# A nanobody against the acetyltransferase of pyruvate dehydrogenase

Picture a surface of strands and loops, with a hydrophobic patch bordered by charged side chains. That is what our nanobody covers on its target, a segment of the dihydrolipoyllysine-residue acetyltransferase component of bacterial pyruvate dehydrogenase complex.

The target: MTKEITLPRLGETMEEGKISKWIIKEGDSFARGQIIAEIETDKTTVELPALEDGTLKKIVAPEGQDTKVGEVIALVE

The starting nanobody: QVQLVESGGGLVQAGGSLRLSCAASGSISKFITMGWYRQAPGKERELVAAITSSGKTYYADSVKGRFTISRDNAKNTVYLQMNSLKPEDTAVYYCNFVELKNEAEPYPFKLYWGKGTPVTVSS

A model of the two together, with the target as the first chain:
Amino acid sequence: MTKEITLPRLGETMEEGKISKWIIKEGDSFARGQIIAEIETDKTTVELPALEDGTLKKIVAPEGQDTKVGEVIALVE
Amino acid sequence: QVQLVESGGGLVQAGGSLRLSCAASGSISKFITMGWYRQAPGKERELVAAITSSGKTYYADSVKGRFTISRDNAKNTVYLQMNSLKPEDTAVYYCNFVELKNEAEPYPFKLYWGKGTPVTVSS
């Protein structure tokens, strides 16, 4: 079943961020806790670990796109 | 309080081998994922390999078949056996440990990074 990854709140005041780098590419498998992307926030760049094991099906938020907390950034299985 | 100590880097000729180690010191913790990342001068940091607490492994395409990641849970240590080294493997290698901090939090991870160990592969 296809699931969604959304941009989580990675800092207490974070409302937006952007994917500065996708560490994985479409078709890659990944583990819970594995770093899958780097997120640029208003203060710093932080790593995004995966919440669950999965396989990246589609990047929804490409690198450099401003994205709000809670918006879908990737489709996974 | 948790500190990661990398070792095993250095200068090696193409075709050679190195074994990297990274151990967590300080408070005892359980880490759900350990991994190695690398960054060459002027390039972005990239995944090299990752390993879960159950031993499942993941590798970048550029290192498959040449590098092997392993872990020793009792020692909180991750290893990277690097064989058939190429000049393009030249980088600073960083270990990364991921702790499951608090299941009640919506984002329950804490990440730890080593300071990096340089690897230079001469042609």

Numbering is sequential along each chain, with no antibody scheme. Every structure and binding effect here is a model prediction, not an experimental finding. Each design makes swaps in the best nanobody so far, which I call the reference.

## T33N+Y58H+E105D

Introduce T33N+Y58H+E105D and you get a predicted improvement in binding. In CDR2, Tyr58 lies against target Ser29, Phe30 and Ala31; histidine gives up Ala31 but hydrogen-bonds to Ser29. In CDR1, Asn33 keeps threonine's bond to the target's Arg32 backbone, while CDR3 position 105 makes no lasting contact either way. The new bonding may help, though no swap is isolated. This becomes the reference.

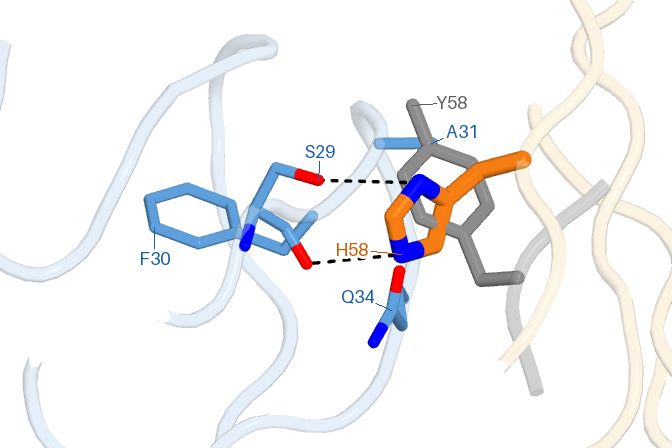
Y58H beside target Ser29, Phe30, Ala31 and Gln34, with the old side chain gray, the new orange and target residues blue. Throughout, dashed lines are the polar contacts of just the one model drawn; a bond that most other predictions lack is treated as absent in the text.

## N33T+P108D

N33T+P108D is classed as affinity-enhancing in the prediction. Restored Thr33 keeps the Arg32 backbone bond, and CDR3 position 108 loses its faint touch on target Leu51. The binder shifts, bringing framework Tyr37, Glu46 and Leu47 onto target Ile23, Lys25 and Ile24, respectively, which may explain the gain. Both swaps carry forward.

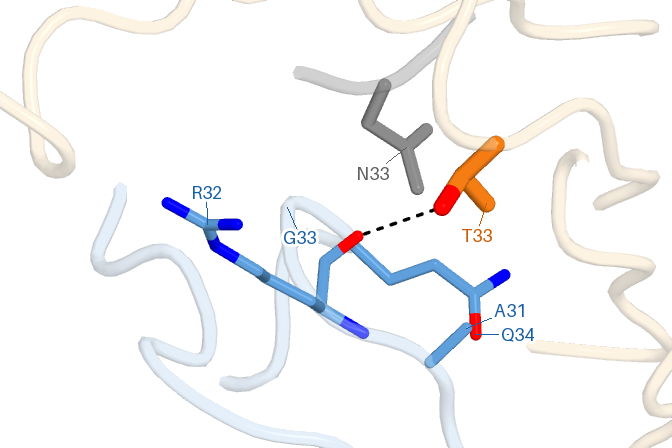
N33T beside target Ala31, Arg32, Gly33 and Gln34.

## L111Y

Set L111Y against the reference, and its predicted binding is superior. In CDR3, Leu111 rests on target Ile35. Tyrosine keeps that contact, reaches Gly33 and hydrogen-bonds to its backbone. Glycine leaves the backbone accessible, which plausibly suits a long ring tipped with a hydroxyl. This is our new reference.

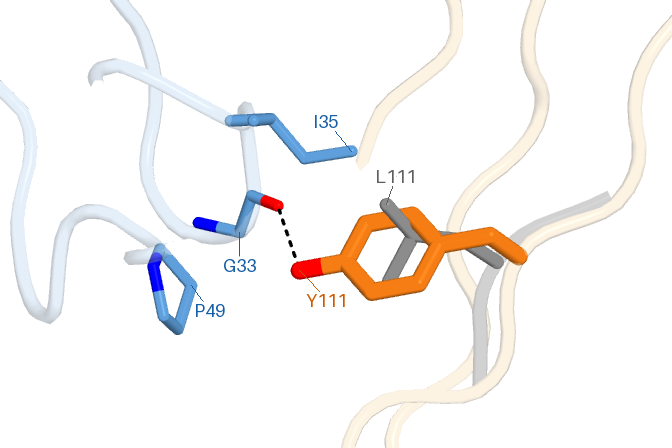
L111Y beside target Gly33, Ile35 and Pro49.

## H58N+Y111I

If I had to sum up the prediction for H58N+Y111I in a word, it'd be worse. By now, His58 packs along target Ser29 to Ala31 and bonds to Ser29, Phe30 and Asp53. Asparagine bonds to Ser29 and Gln34 but loses that packing. Ile111 contacts target Ile35, Glu47 and Pro49, abandoning Gly33, and the binder shifts. Either loss could matter. The reference stands.

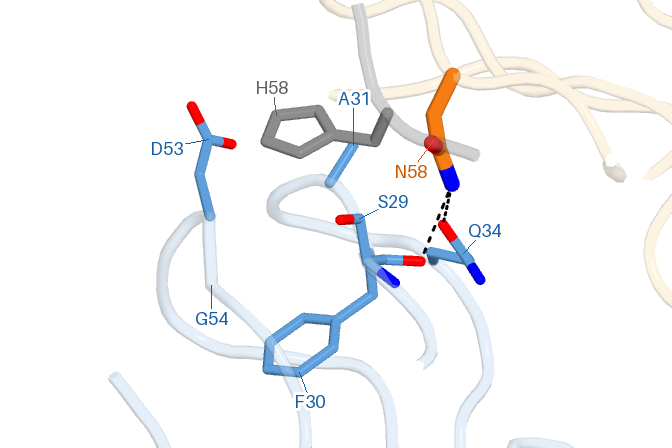
H58N beside target Ser29 to Ala31, Gln34 and Asp53.

## H58N+L100Y+P106D

According to the model, H58N+L100Y+P106D sharply decreases binding. Here Asn58 keeps the packing along target Ser29 to Ala31 but none of histidine's hydrogen bonds. In CDR3, Tyr100 leans on target Arg32, which leucine only grazes, and position 106 stays peripheral. The missing bonds are plausible culprits, but the swaps share the blame.

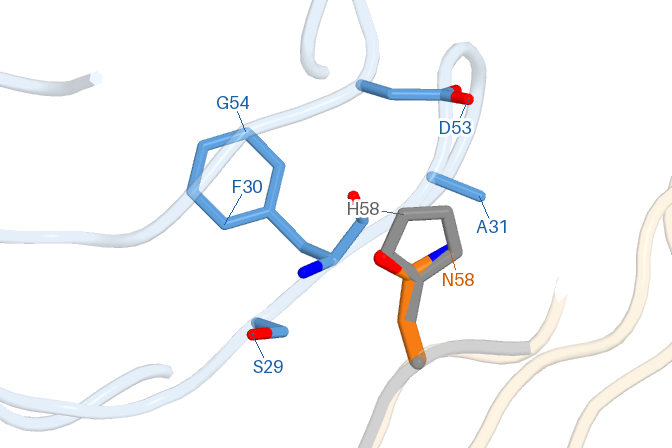
H58N beside target Ser29 to Ala31 and Asp53.

## Y107R+F109V

For Y107R+F109V, the computed effect on binding is strongly unfavorable. In the reference's CDR3, Tyr107 covers target Pro8, Pro49 and Leu51, and Phe109 covers Arg32, Gly33 and Pro49. The variant has no reliable placement, so I can only infer that a charged chain and a small branch replace those rings poorly.

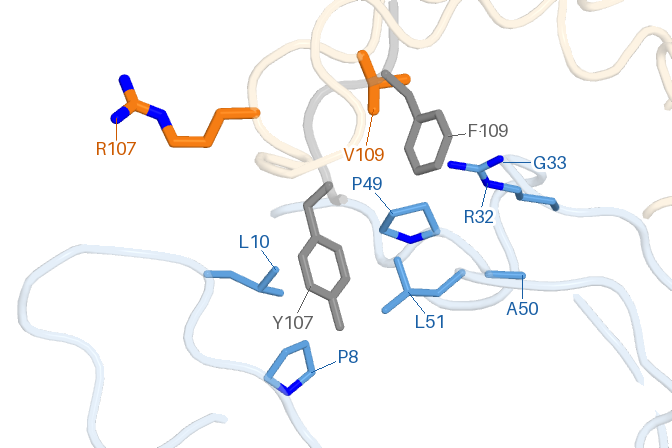
Y107R+F109V laid onto the earlier pose, beside target Pro8, Arg32, Gly33, Pro49 and Leu51.

## T52A+H58K+F109E

Introduce T52A+H58K+F109E and you get a steep decline in predicted binding, with no trustworthy pose. CDR2's Thr52 only brushes target Ala31 and Asp53. The likelier costs are trading the compact His58 ring for flexible lysine and putting a charge where Phe109 meets target Pro49.

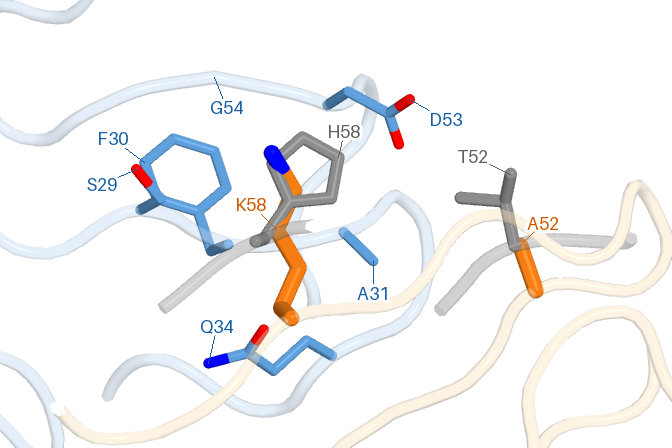
H58K and T52A beside target Ser29 to Ala31 and Asp53.

## T33V+H58N+Y111I

T33V+H58N+Y111I is classed as strongly affinity-lowering by the model. Valine resembles threonine without its hydroxyl; it touches target Gly33 but loses the Arg32 backbone bond. Asn58 meets only Phe30 and Gln34, and Ile111 again misses Gly33. This falls further than H58N+Y111I, suggesting that the hydroxyl at 33 matters.

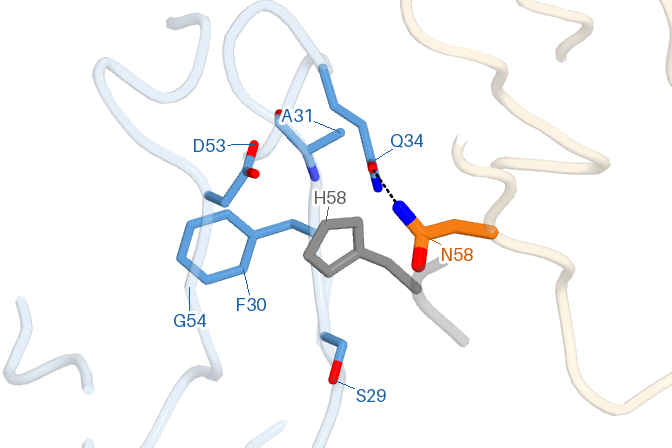
H58N beside target Ser29 to Ala31, Gln34 and Asp53.

## H58N+Y111V

Against the reference, the predicted binding of H58N+Y111V is inferior. Asn58 bonds to target Ser29 and Gln34 without histidine's packing. Val111 touches only Ile35, apparently too short to stand in for tyrosine at Gly33, and the binder shifts.

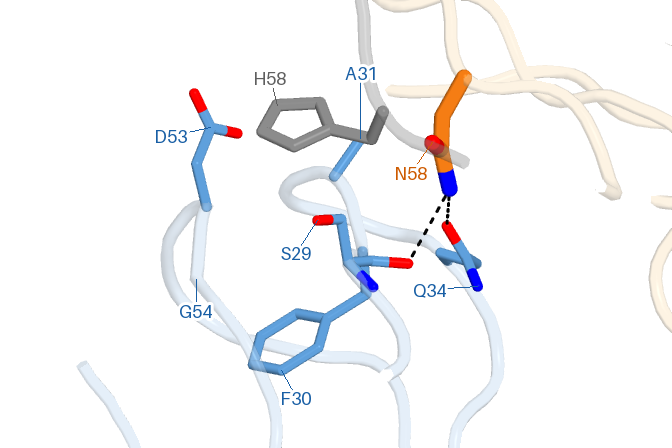
H58N beside target Ser29 to Ala31, Gln34 and Asp53.

## H58D+F109E

My verdict on the prediction for H58D+F109E is much worse. The model finds no dependable pose. Asp58 may repel target Asp53, histidine's bonding partner, and Glu109 would bring charge to the spot phenylalanine covers on Gly33 and Pro49.

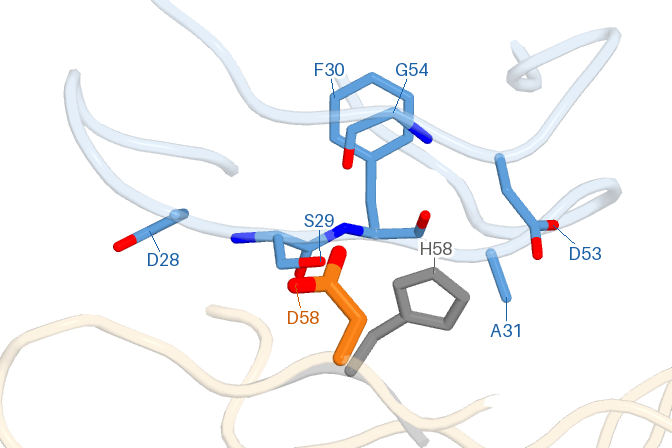
H58D laid onto the earlier pose, beside target Asp28 to Ala31 and Asp53.

## Y107R+Y111M

According to the model, Y107R+Y111M greatly decreases binding. Arg107 touches target Leu10 instead of Pro8, Pro49 and Leu51. Met111 lies on Ile35 and Pro49 without the Gly33 bond. Flexible chains seem to be poor substitutes for these tyrosines, though we can't separate the effects.

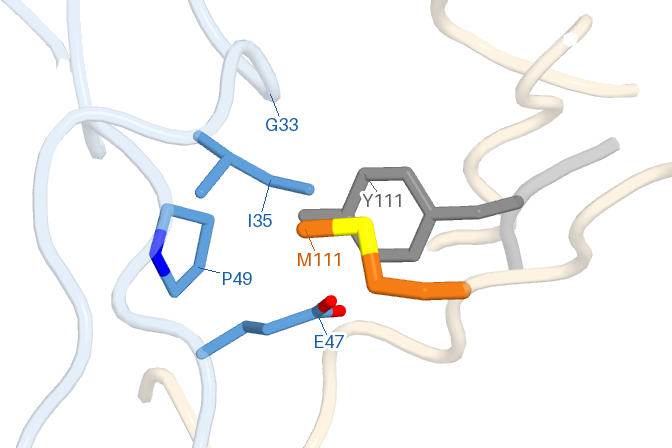
Y111M beside target Gly33, Ile35, Glu47 and Pro49.

## F109W

For F109W, the predicted effect on binding is unfavorable. Tryptophan meets the same target residues as phenylalanine: Arg32, Gly33 and Pro49. Binder Tyr107 even adds Leu10. The contacts don't explain the decline; perhaps the larger ring fits less comfortably.

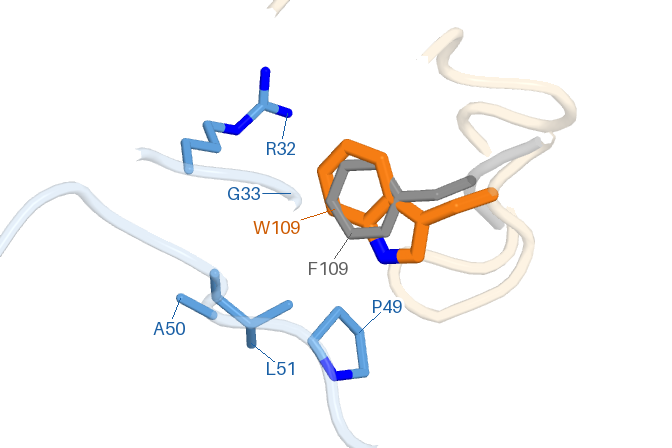
F109W beside target Arg32, Gly33 and Pro49 to Leu51.

## Y59D

Introduce Y59D and you get a large decline in predicted binding. CDR2's Tyr59 pairs backbone to backbone with target Ser29. Aspartate has the same backbone, yet holds no stable contact, and the binder docks differently. Tyrosine's side chain may support the local shape that permits the pairing.

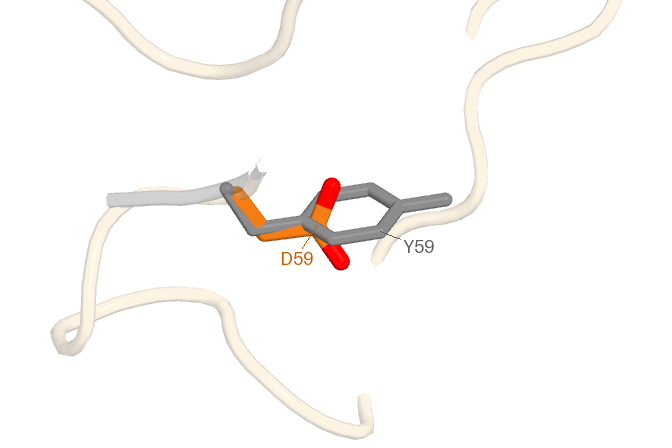
Y59D, with the old binder laid onto the new pose and no target residue close enough to draw.

## Y111I

Y111I is classed as strongly affinity-lowering in the prediction. Isoleucine contacts target Ile35, Glu47 and Pro49, but the Gly33 bond and packing disappear as the binder shifts. This isolates Tyr111's value. Curiously, H58N+Y111I suffers less, so we can't assume asparagine at 58 is always harmful.

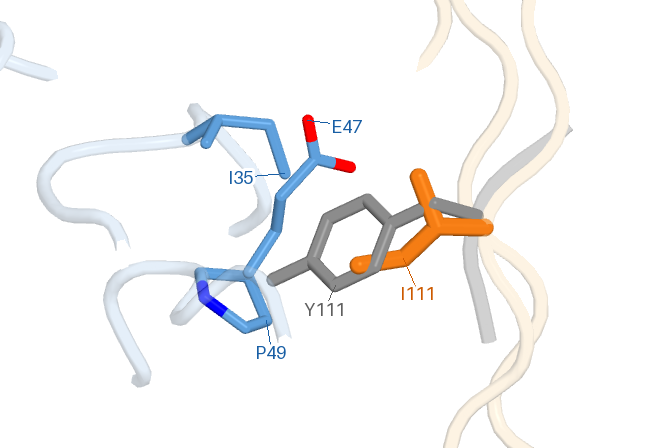
Y111I beside target Ile35, Glu47 and Pro49, with the old binder laid onto the new pose.

## I32Q+L100T+F109L

Set I32Q+L100T+F109L against the reference, and its predicted binding is far inferior. CDR1's Gln32 rests on target Arg32 as isoleucine does, while Thr100 loses a marginal touch there. Leu109 keeps Pro49 but lets go of Arg32 and Gly33, making the missing ring my main suspect.

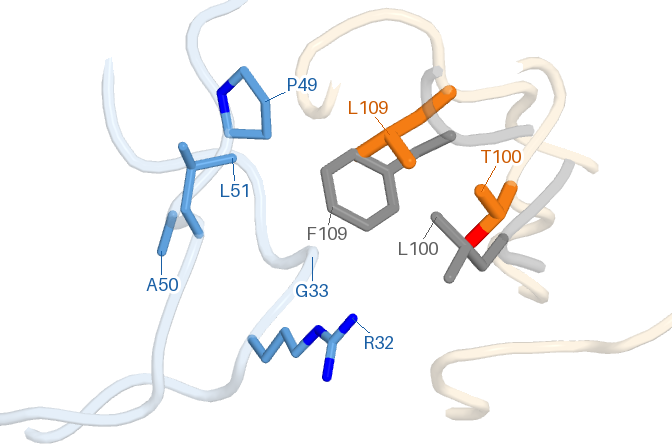
F109L and L100T beside target Arg32, Gly33 and Pro49 to Leu51.

## A50L+Y111M

Summed up briefly, the prediction for A50L+Y111M is much worse. In CDR2, Leu50 meets target Gln34 just as alanine does, gaining no partner for its bulk. Met111 covers Ile35 and Pro49 but misses Gly33, and the binder shifts. That echoes the other Tyr111 replacements, although crowding at 50 could contribute.

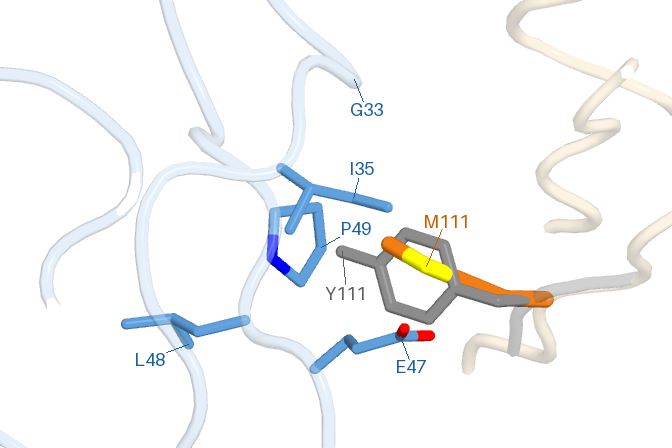
Y111M beside target Gly33, Ile35, Glu47 and Pro49, with the old binder laid onto the new pose.

## What this target wants

The best design is the reference established by L111Y, carrying Y58H+E105D+P108D+L111Y relative to the start. Its predicted binding is far better than the starting nanobody's, with moderate confidence in the interface.

Its sequence: QVQLVESGGGLVQAGGSLRLSCAASGSISKFITMGWYRQAPGKERELVAAITSSGKTHYADSVKGRFTISRDNAKNTVYLQMNSLKPEDTAVYYCNFVELKNEADPYDFKYYWGKGTPVTVSS

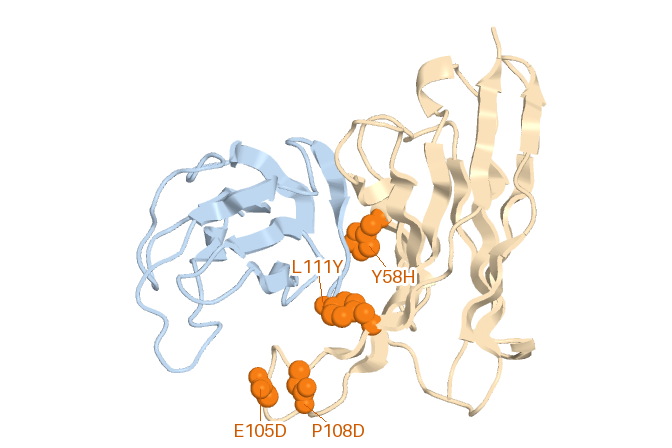
The whole final complex, target pale blue and binder pale orange, with side chains that differ from the start as orange spheres.

The predictions favor aromatic rings in CDR3: Tyr107 over target Pro8, Pro49 and Leu51, Phe109 over Arg32, Gly33 and Pro49, and, best supported, Tyr111 covering Ile35 while bonding to Gly33's backbone. They favor a small hydrogen-bonding residue at binder position 33, Tyr59 pairing with target Ser29, and, less conclusively, His58 combining packing with polar bonds. Framework Arg45 and Glu46 complement the target's charges, the first at Glu38 and Glu47 and the second at Lys25, though neither is tested by a swap.

The predictions argue against aliphatic replacements at 111, tryptophan at 109 and aspartate at 59. On evidence from combined swaps only, they also discourage charge at 58, 107 or 109, smaller side chains at 109 and valine at 33. Hydrophobicity alone seems insufficient here: the favored side chains fit the surface while preserving hydrogen bonds to the target's backbone.